Researcher: The target is a transcriptional repressor from Sphingobacterium, possibly just one domain of it: MKKQKQADHQHTGAVAGLLSQLQSYCVARRMKYSEKRLMVAIKLAEIDRKIEAEELWILLKKDGYPISIASVYLNLGVLVDAGICISERITQRQALYCVRAIA

The starting binder is a nanobody, numbered sequentially along its chain: EVQLVESGGGLVQAGGSLRLSCAASGSTSNFEVTGWYRQAPGKQRVVVASIFSSGTISYSNSVKGRFTISRDNAKNTVYLQMNSLKPEDTAVYYCWLYYRSLPDYWGQGTQVTVSS

How does it sit?

Modeller: All structures and outcomes here are model predictions, untested by experiment. The binder lies across a largely helical surface. Its Phe52 in CDR2 and Trp96 and Tyr98 in CDR3 cover a hydrophobic patch formed by target Val15, Leu19, Leu38, Met39 and Ile42. Binder Ser54 and Thr56 hydrogen-bond to target Glu35, while the framework reaches target His11 and Glu46. This design is the current lead until something beats it.

Researcher: Should Tyr99Leu go into affinity maturation?

Modeller: It's optional; predicted binding is about the same. Neither side chain at this CDR3 position touches the target steadily, which probably explains the tolerance. Binder Tyr94 loses its packing against target His11, at no evident cost. We stay with the current lead.

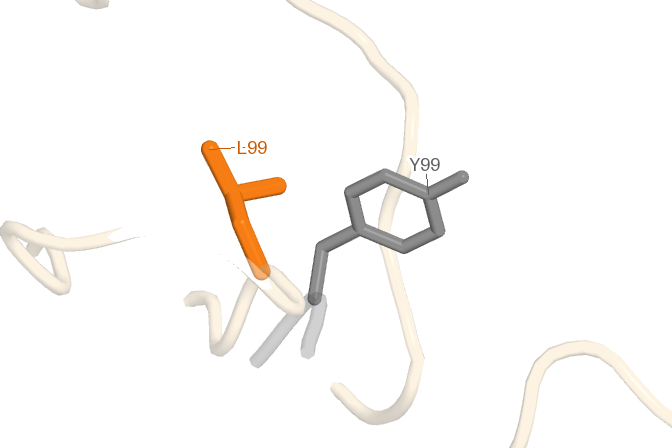
Tyr99Leu, with no target residue near enough to draw; close-ups show old side chains in gray, new ones in orange and target residues in blue. Only one of the repeated predictions is pictured each time, with dashes for its possible hydrogen bonds; the text counts only contacts that most of the models share.

Researcher: Would you keep Asp104Ser or drop it?

Modeller: Drop it; predicted binding suffers. Asp104 in CDR3 rests against target Ala16. Serine keeps that contact and adds a hydrogen bond to the same residue's backbone, so the contacts don't explain the decline.

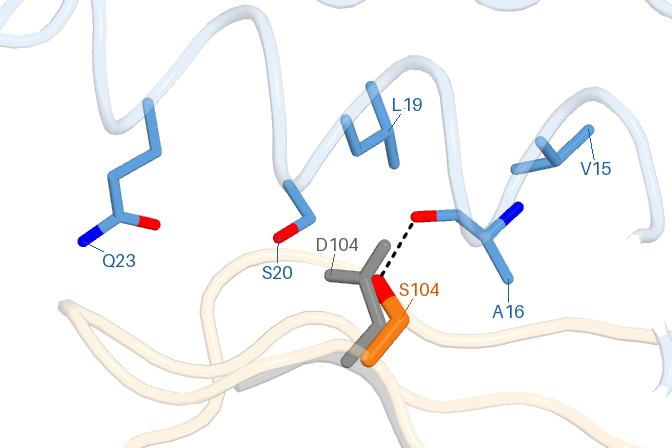
Asp104Ser beside target Ala16, Leu19 and Ser20.

Researcher: Is Phe52Gln bad news for binding?

Modeller: Yes, very bad news in the predictions, with no reliable placement on the target. Binder Phe52 lies against target Glu35, Leu38, Met39 and Ile42. Polar, flexible glutamine is probably a poor substitute for a broad ring on that mostly greasy surface.

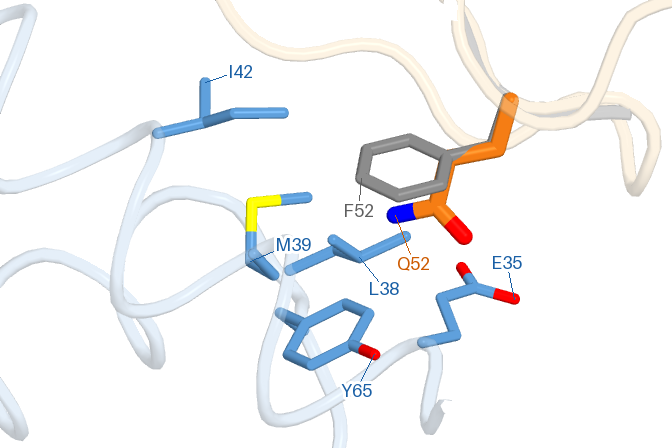
Phe52Gln laid onto the earlier pose, near target Leu38, Met39 and Ile42.

Researcher: How would Phe52Gly/Trp96Tyr/Arg100Thr/Ser101Pro change the interaction?

Modeller: It is expected to weaken it greatly, leaving the pose uncertain. The mutant removes the Phe52 ring and shrinks Trp96, which covers target Val15, Leu19 and Ile42. It also alters CDR3 where the Arg100 backbone bonds to target Gln23. Lost hydrophobic cover is plausible, but no single change can be blamed.

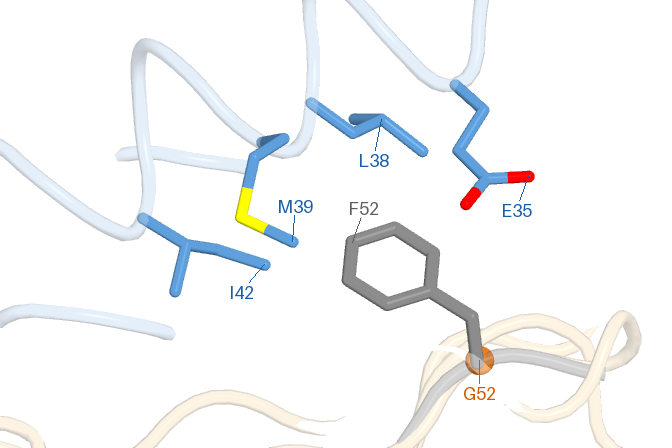
Phe52Gly laid onto the earlier pose, near target Leu38, Met39 and Ile42.

Researcher: Is Pro103Phe worth pursuing?

Modeller: No, it is predicted to bind far worse, without a dependable pose. Binder Pro103 has no steady target contact to lose. Proline restricts the backbone, though, so it may hold CDR3 in a useful shape.

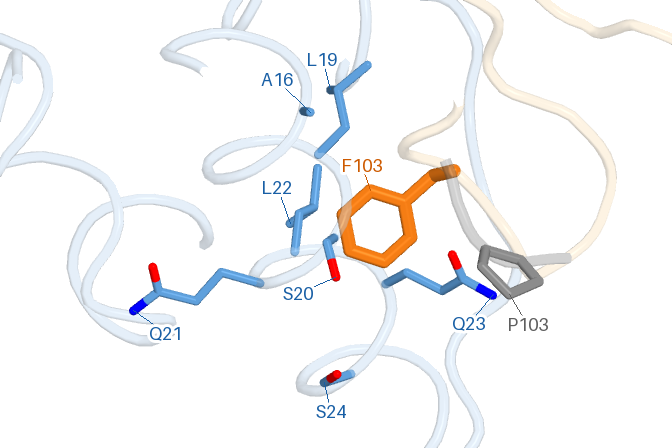
Pro103Phe laid onto the earlier pose, near target Leu19, Ser20 and Gln23.

Researcher: What does Thr56Arg/Trp96Ile/Tyr98Met/Asp104Tyr do to affinity?

Modeller: It sharply reduces predicted affinity, and no convincing complex forms. The binder gives up Thr56, which bonds to target Glu35, along with Asp104 and both CDR3 rings over target Leu19. Isoleucine and methionine remain hydrophobic but may not fill the same space. The individual effects can't be separated.

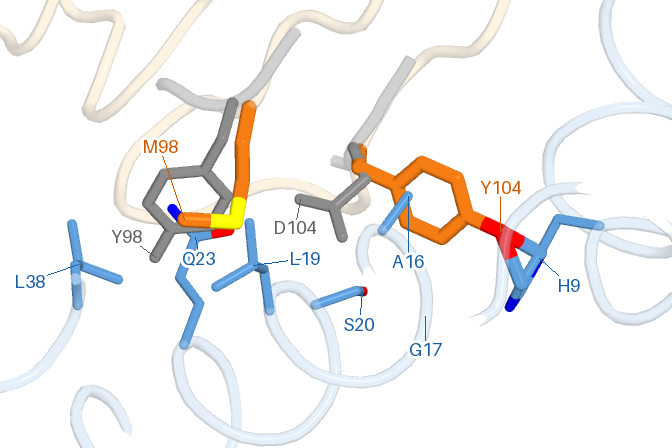
Asp104Tyr and Tyr98Met near target Ala16, Leu19, Gln23 and Leu38.

Researcher: Does Pro103Ala belong in affinity maturation?

Modeller: No; it seems to undermine modelled binding severely, again with no trustworthy pose. A small replacement fares as poorly as a large one, which points away from crowding and toward proline's role in shaping the loop.

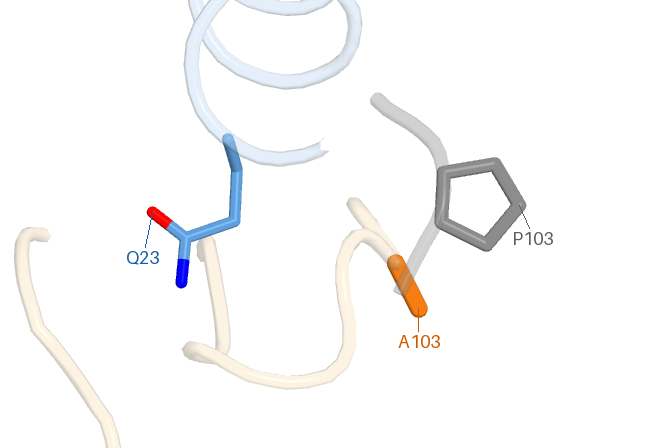
Pro103Ala near target Gln23.

Researcher: Keep or drop Ser54Gly/Tyr59Leu/Tyr98Ser/Asp104Ser?

Modeller: Drop it; computed binding falls steeply and the placement is unresolved. It removes the Ser54 hydroxyl that bonds to target Glu35 and the Tyr98 ring against target Leu19, Gln23 and Leu38. Binder Tyr59 only grazes the target. Asp104Ser is unfavorable alone, but the others' shares are unknown.

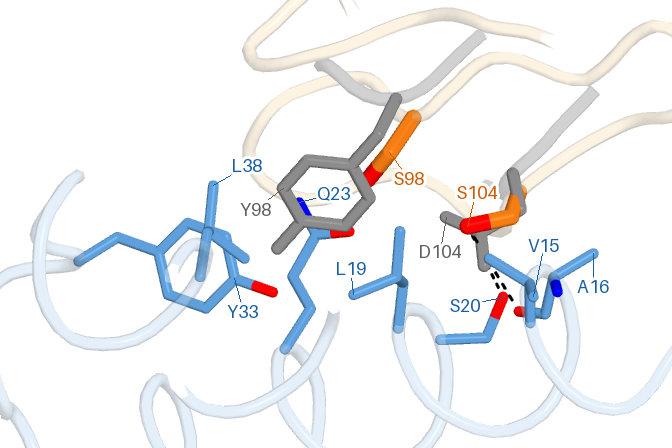
Asp104Ser and Tyr98Ser near target Ala16, Leu19, Gln23 and Leu38.

Researcher: Does Asp104Asn spell trouble for binding?

Modeller: Yes, predicted binding is weaker, and the pose is in doubt. Asparagine nearly matches aspartate's shape but lacks its charge. That suggests the charge matters, although the neighboring target Ala16 offers no salt bridge to explain why.

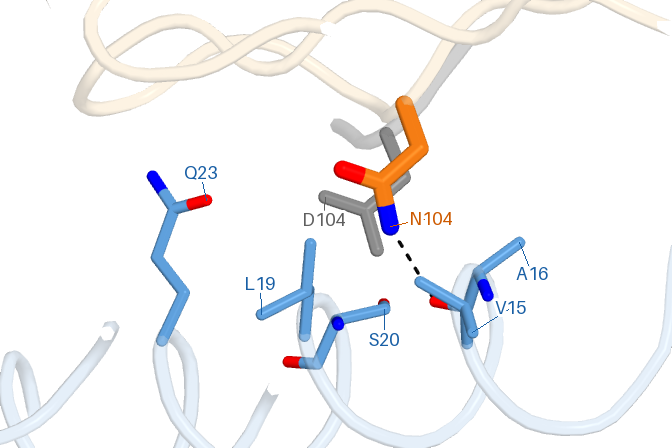
Asp104Asn beside target Ala16, Leu19 and Ser20.

Researcher: How would Glu32Tyr/Val33Thr/Tyr59Pro/Arg100Lys affect the interaction?

Modeller: It would weaken it a great deal, by prediction, with no settled pose. In CDR1, Glu32 only brushes target Tyr33, while Val33 sits against target Ile42. Threonine brings a hydroxyl to that greasy contact, and proline might distort the strand after CDR2. Either is only a possible cause.

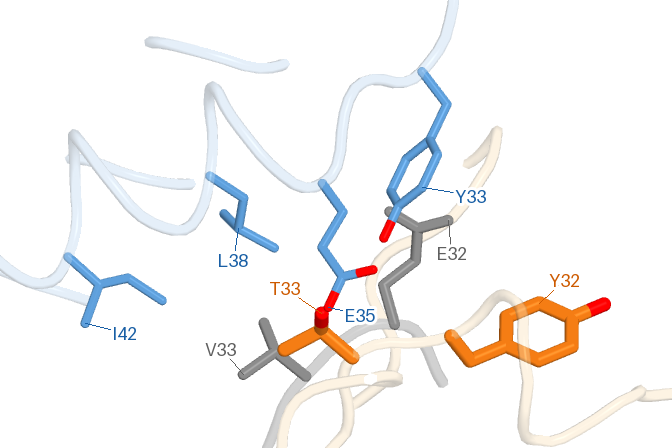
Val33Thr and Glu32Tyr near target Tyr33, Leu38 and Ile42.

Researcher: Is Ser50Gly/Phe52Leu/Thr56Lys/Tyr59Phe worth taking further?

Modeller: No, modelled binding is much worse, and the binder finds no clear position. Its Ser50 and Tyr59 contribute little contact, but Phe52 and Thr56 both engage the helix carrying target Glu35. Losing the ring and the short hydrogen-bonding side chain together may undo that fit.

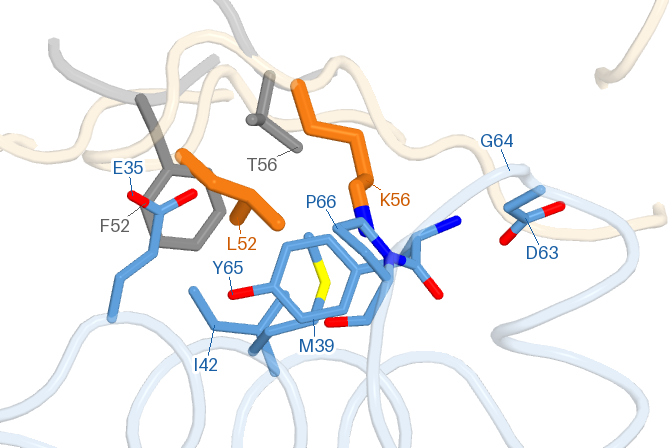
Phe52Leu and Thr56Lys laid onto the earlier pose, near target Glu35, Met39 and Tyr65.

Researcher: What does Ser50Arg/Tyr59Leu/Arg100Glu/Leu102Gly do to affinity?

Modeller: It raises predicted affinity, and this mutant becomes the current lead. Binder Ser50 scarcely reaches target Ile42 and Glu46. Arg50 extends along target Met39 and forms salt bridges with Glu46 and Asp63, a natural match for a long, positive side chain. Binder Leu59 lightly touches target Asp63 and Gly64, Glu100 hydrogen-bonds to target Gln23, and Gly102 makes no steady contact.

The pose also shifts. Binder Glu32 and Tyr37 gain hydrogen bonds to target Tyr33 and Glu46 respectively, while binder Val33 and Val47 lose hydrophobic contacts. The salt bridges look important, but this mutant can't apportion credit.

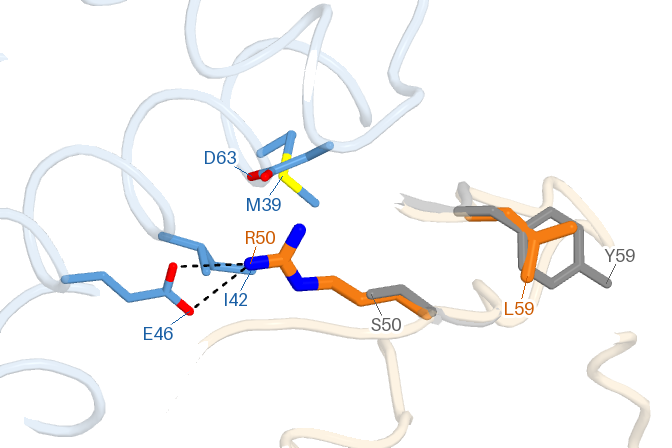
Ser50Arg and Tyr59Leu, with the old binder laid onto the new pose, near target Met39, Glu46 and Asp63.

Researcher: Should Glu100Arg go into affinity maturation?

Modeller: Yes; it seems to boost predicted binding, so the current lead now carries Arg50, Leu59 and Gly102, with the original Arg100 restored. The binder trades a hydrogen bond to target Gln23 for packing against target Tyr33. Arginine suits an aromatic neighbor, though removing the negative charge could be what helps.

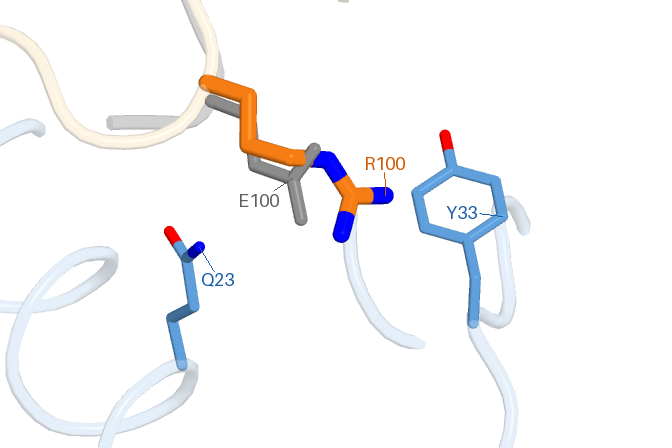
Glu100Arg near target Gln23 and Tyr33.

Researcher: Would you keep Asp104Gln or drop it?

Modeller: Drop it; binding is expected to suffer. In this pose, Asp104 just skims target Thr12, Val15 and Ala16, and glutamine skims only Val15. Such faint contacts explain little, but another neutral replacement has fallen short.

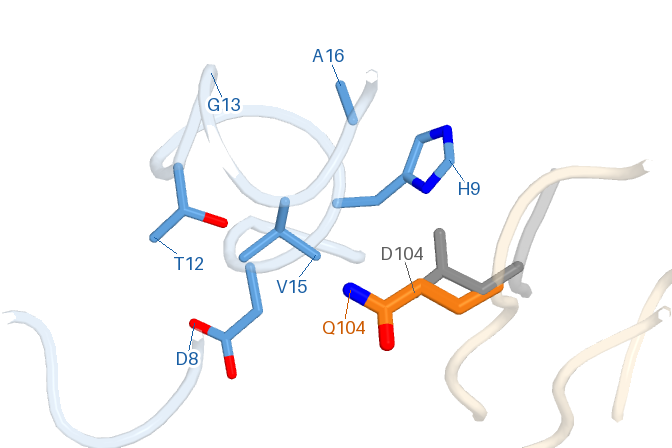
Asp104Gln near target Thr12, Val15 and Ala16.

Researcher: Is Glu32Ile/Leu59Tyr/Tyr98Val/Asp104Glu bad news?

Modeller: Yes, predicted binding is far weaker. Binder Ile32 rests against target Tyr33 and Leu38 but cannot make glutamate's hydrogen bond, and Val98 hardly reaches target Leu19. Binder Ser60 and Ser101 lose hydrogen bonds to target Asp63 and Gln23 respectively. The gains, including Glu104 against target Val15 and a backbone bond from Tyr59 to target Gly64, apparently don't compensate.

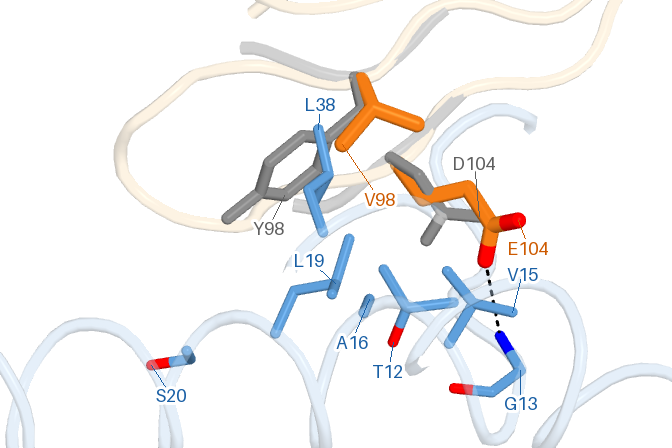
Asp104Glu and Tyr98Val near target Val15, Ala16 and Leu19.

Researcher: How would Arg50Ser change the interaction?

Modeller: It would greatly weaken the modelled interaction. Serine loses the salt bridges to target Glu46 and Asp63 and the packing along Met39. The pose moves, and binder Tyr37 lets go of target Glu46; new packing by binder Phe52 and Ser58 doesn't make up for it. This single reversal supports Arg50 as an anchor of the current lead.

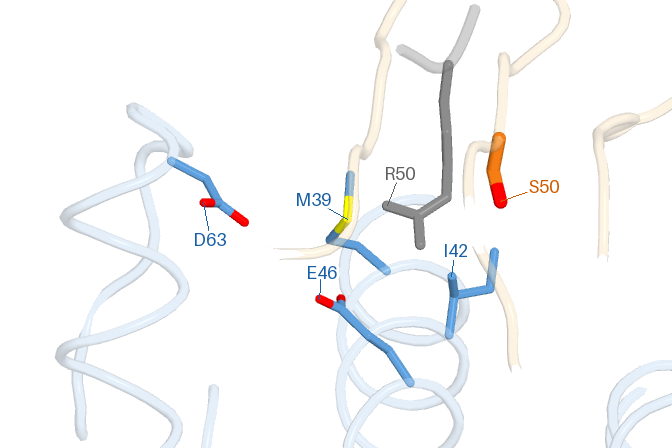
Arg50Ser near target Met39, Glu46 and Asp63.

Researcher: Is Ser58Asp/Arg100Ser/Asp104Glu/Tyr105Asn worth pursuing?

Modeller: No, it is computed to bind much worse. Binder Ser58 lies against target Gly64 and Tyr65. Aspartate gains a hydrogen bond to that tyrosine but brings negative charge close to target Asp63, probably a repulsive pairing. The pose shifts, and binder positions 32 and 100 both lose contact with target Tyr33. Binder Glu104 meets target Ala16, while Asn105 stays clear. No one change is isolated.

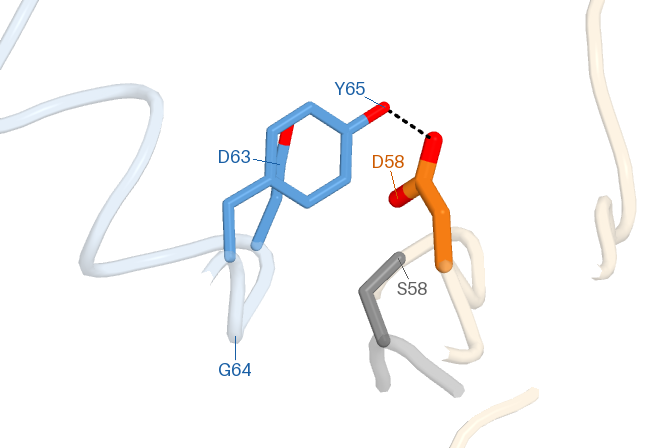
Ser58Asp near target Asp63, Gly64 and Tyr65.

Researcher: What does Thr56Asn do to affinity?

Modeller: It reduces predicted affinity. Asparagine keeps the hydrogen bond to target Glu35 but loses threonine's packing against it, even as binder Trp106 gains contact with target Thr12. Threonine's compact, branched shape may matter as well as its hydroxyl.

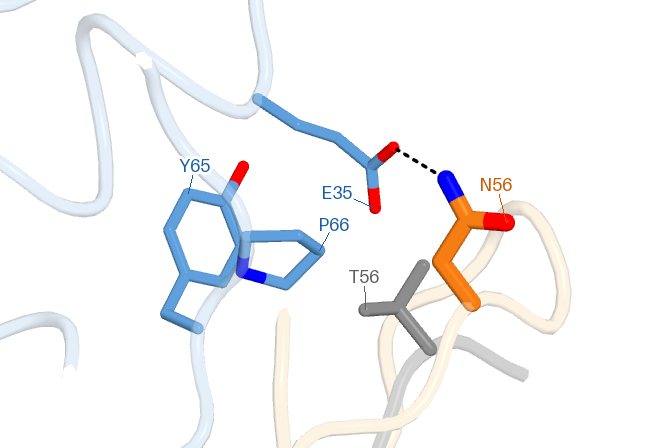
Thr56Asn near target Glu35 and Tyr65.

Researcher: Should Arg100Asn go into affinity maturation?

Modeller: It's optional; predicted binding seems unaffected, so the current lead keeps arginine. Asparagine exchanges packing on target Tyr33 for a hydrogen bond to target Gln23. Glutamate also bonds to that glutamine yet fares worse than arginine, suggesting that avoiding negative charge matters more here than the choice of partner.

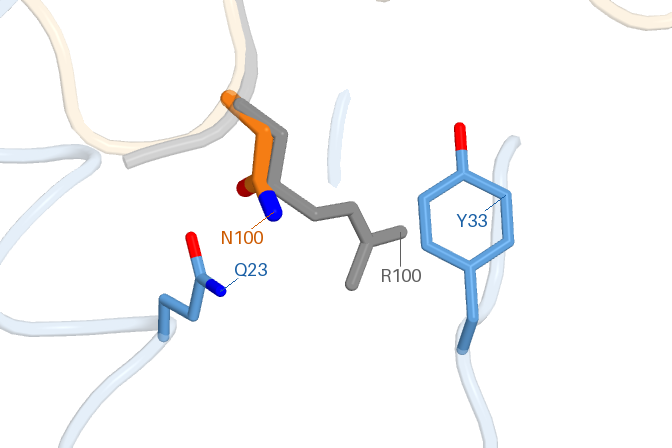
Arg100Asn near target Gln23 and Tyr33.

Researcher: Which design is best overall?

Modeller: The one carrying Ser50Arg/Tyr59Leu/Leu102Gly. It is predicted to bind far better than the start, with moderate confidence in the interface: EVQLVESGGGLVQAGGSLRLSCAASGSTSNFEVTGWYRQAPGKQRVVVARIFSSGTISLSNSVKGRFTISRDNAKNTVYLQMNSLKPEDTAVYYCWLYYRSGPDYWGQGTQVTVSS

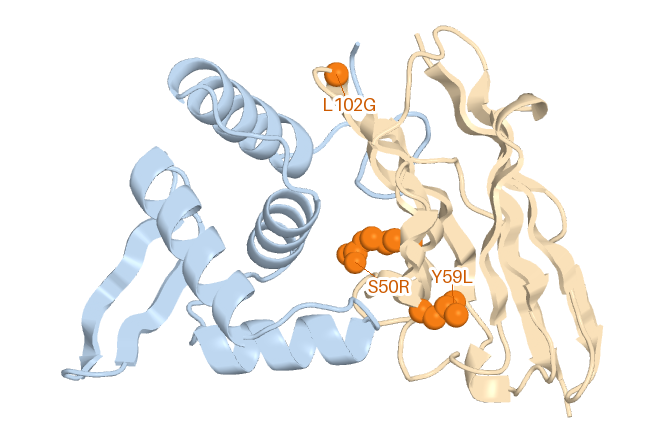
The final complex, with the target in pale blue, the binder in pale orange and side chains that differ from the start as orange spheres.

Researcher: So what does this target want from a binder?

Modeller: The predictions favor a long, positive side chain at binder position 50, bridging target Glu46 and Asp63. Beside it, they favor aromatic Phe52 against target Met39 and small hydroxyl residues at 54 and 56 for target Glu35. Binder residues 59 to 61 make backbone hydrogen bonds with target Lys62 and Asp63, and binder Glu32, Tyr37 and Ser101 add polar contacts. Trp96 and Tyr98 cover target Ile42 and Leu19, though neither is varied alone.

The predictions also favor retaining binder Pro103 and Asp104 despite their sparse contacts, while position 99 tolerates leucine in the starting design and position 100 accepts arginine or asparagine. They argue against stripping rings from the hydrophobic patch, putting an acid at binder position 100 and, less certainly, placing one at 58 beside target Asp63.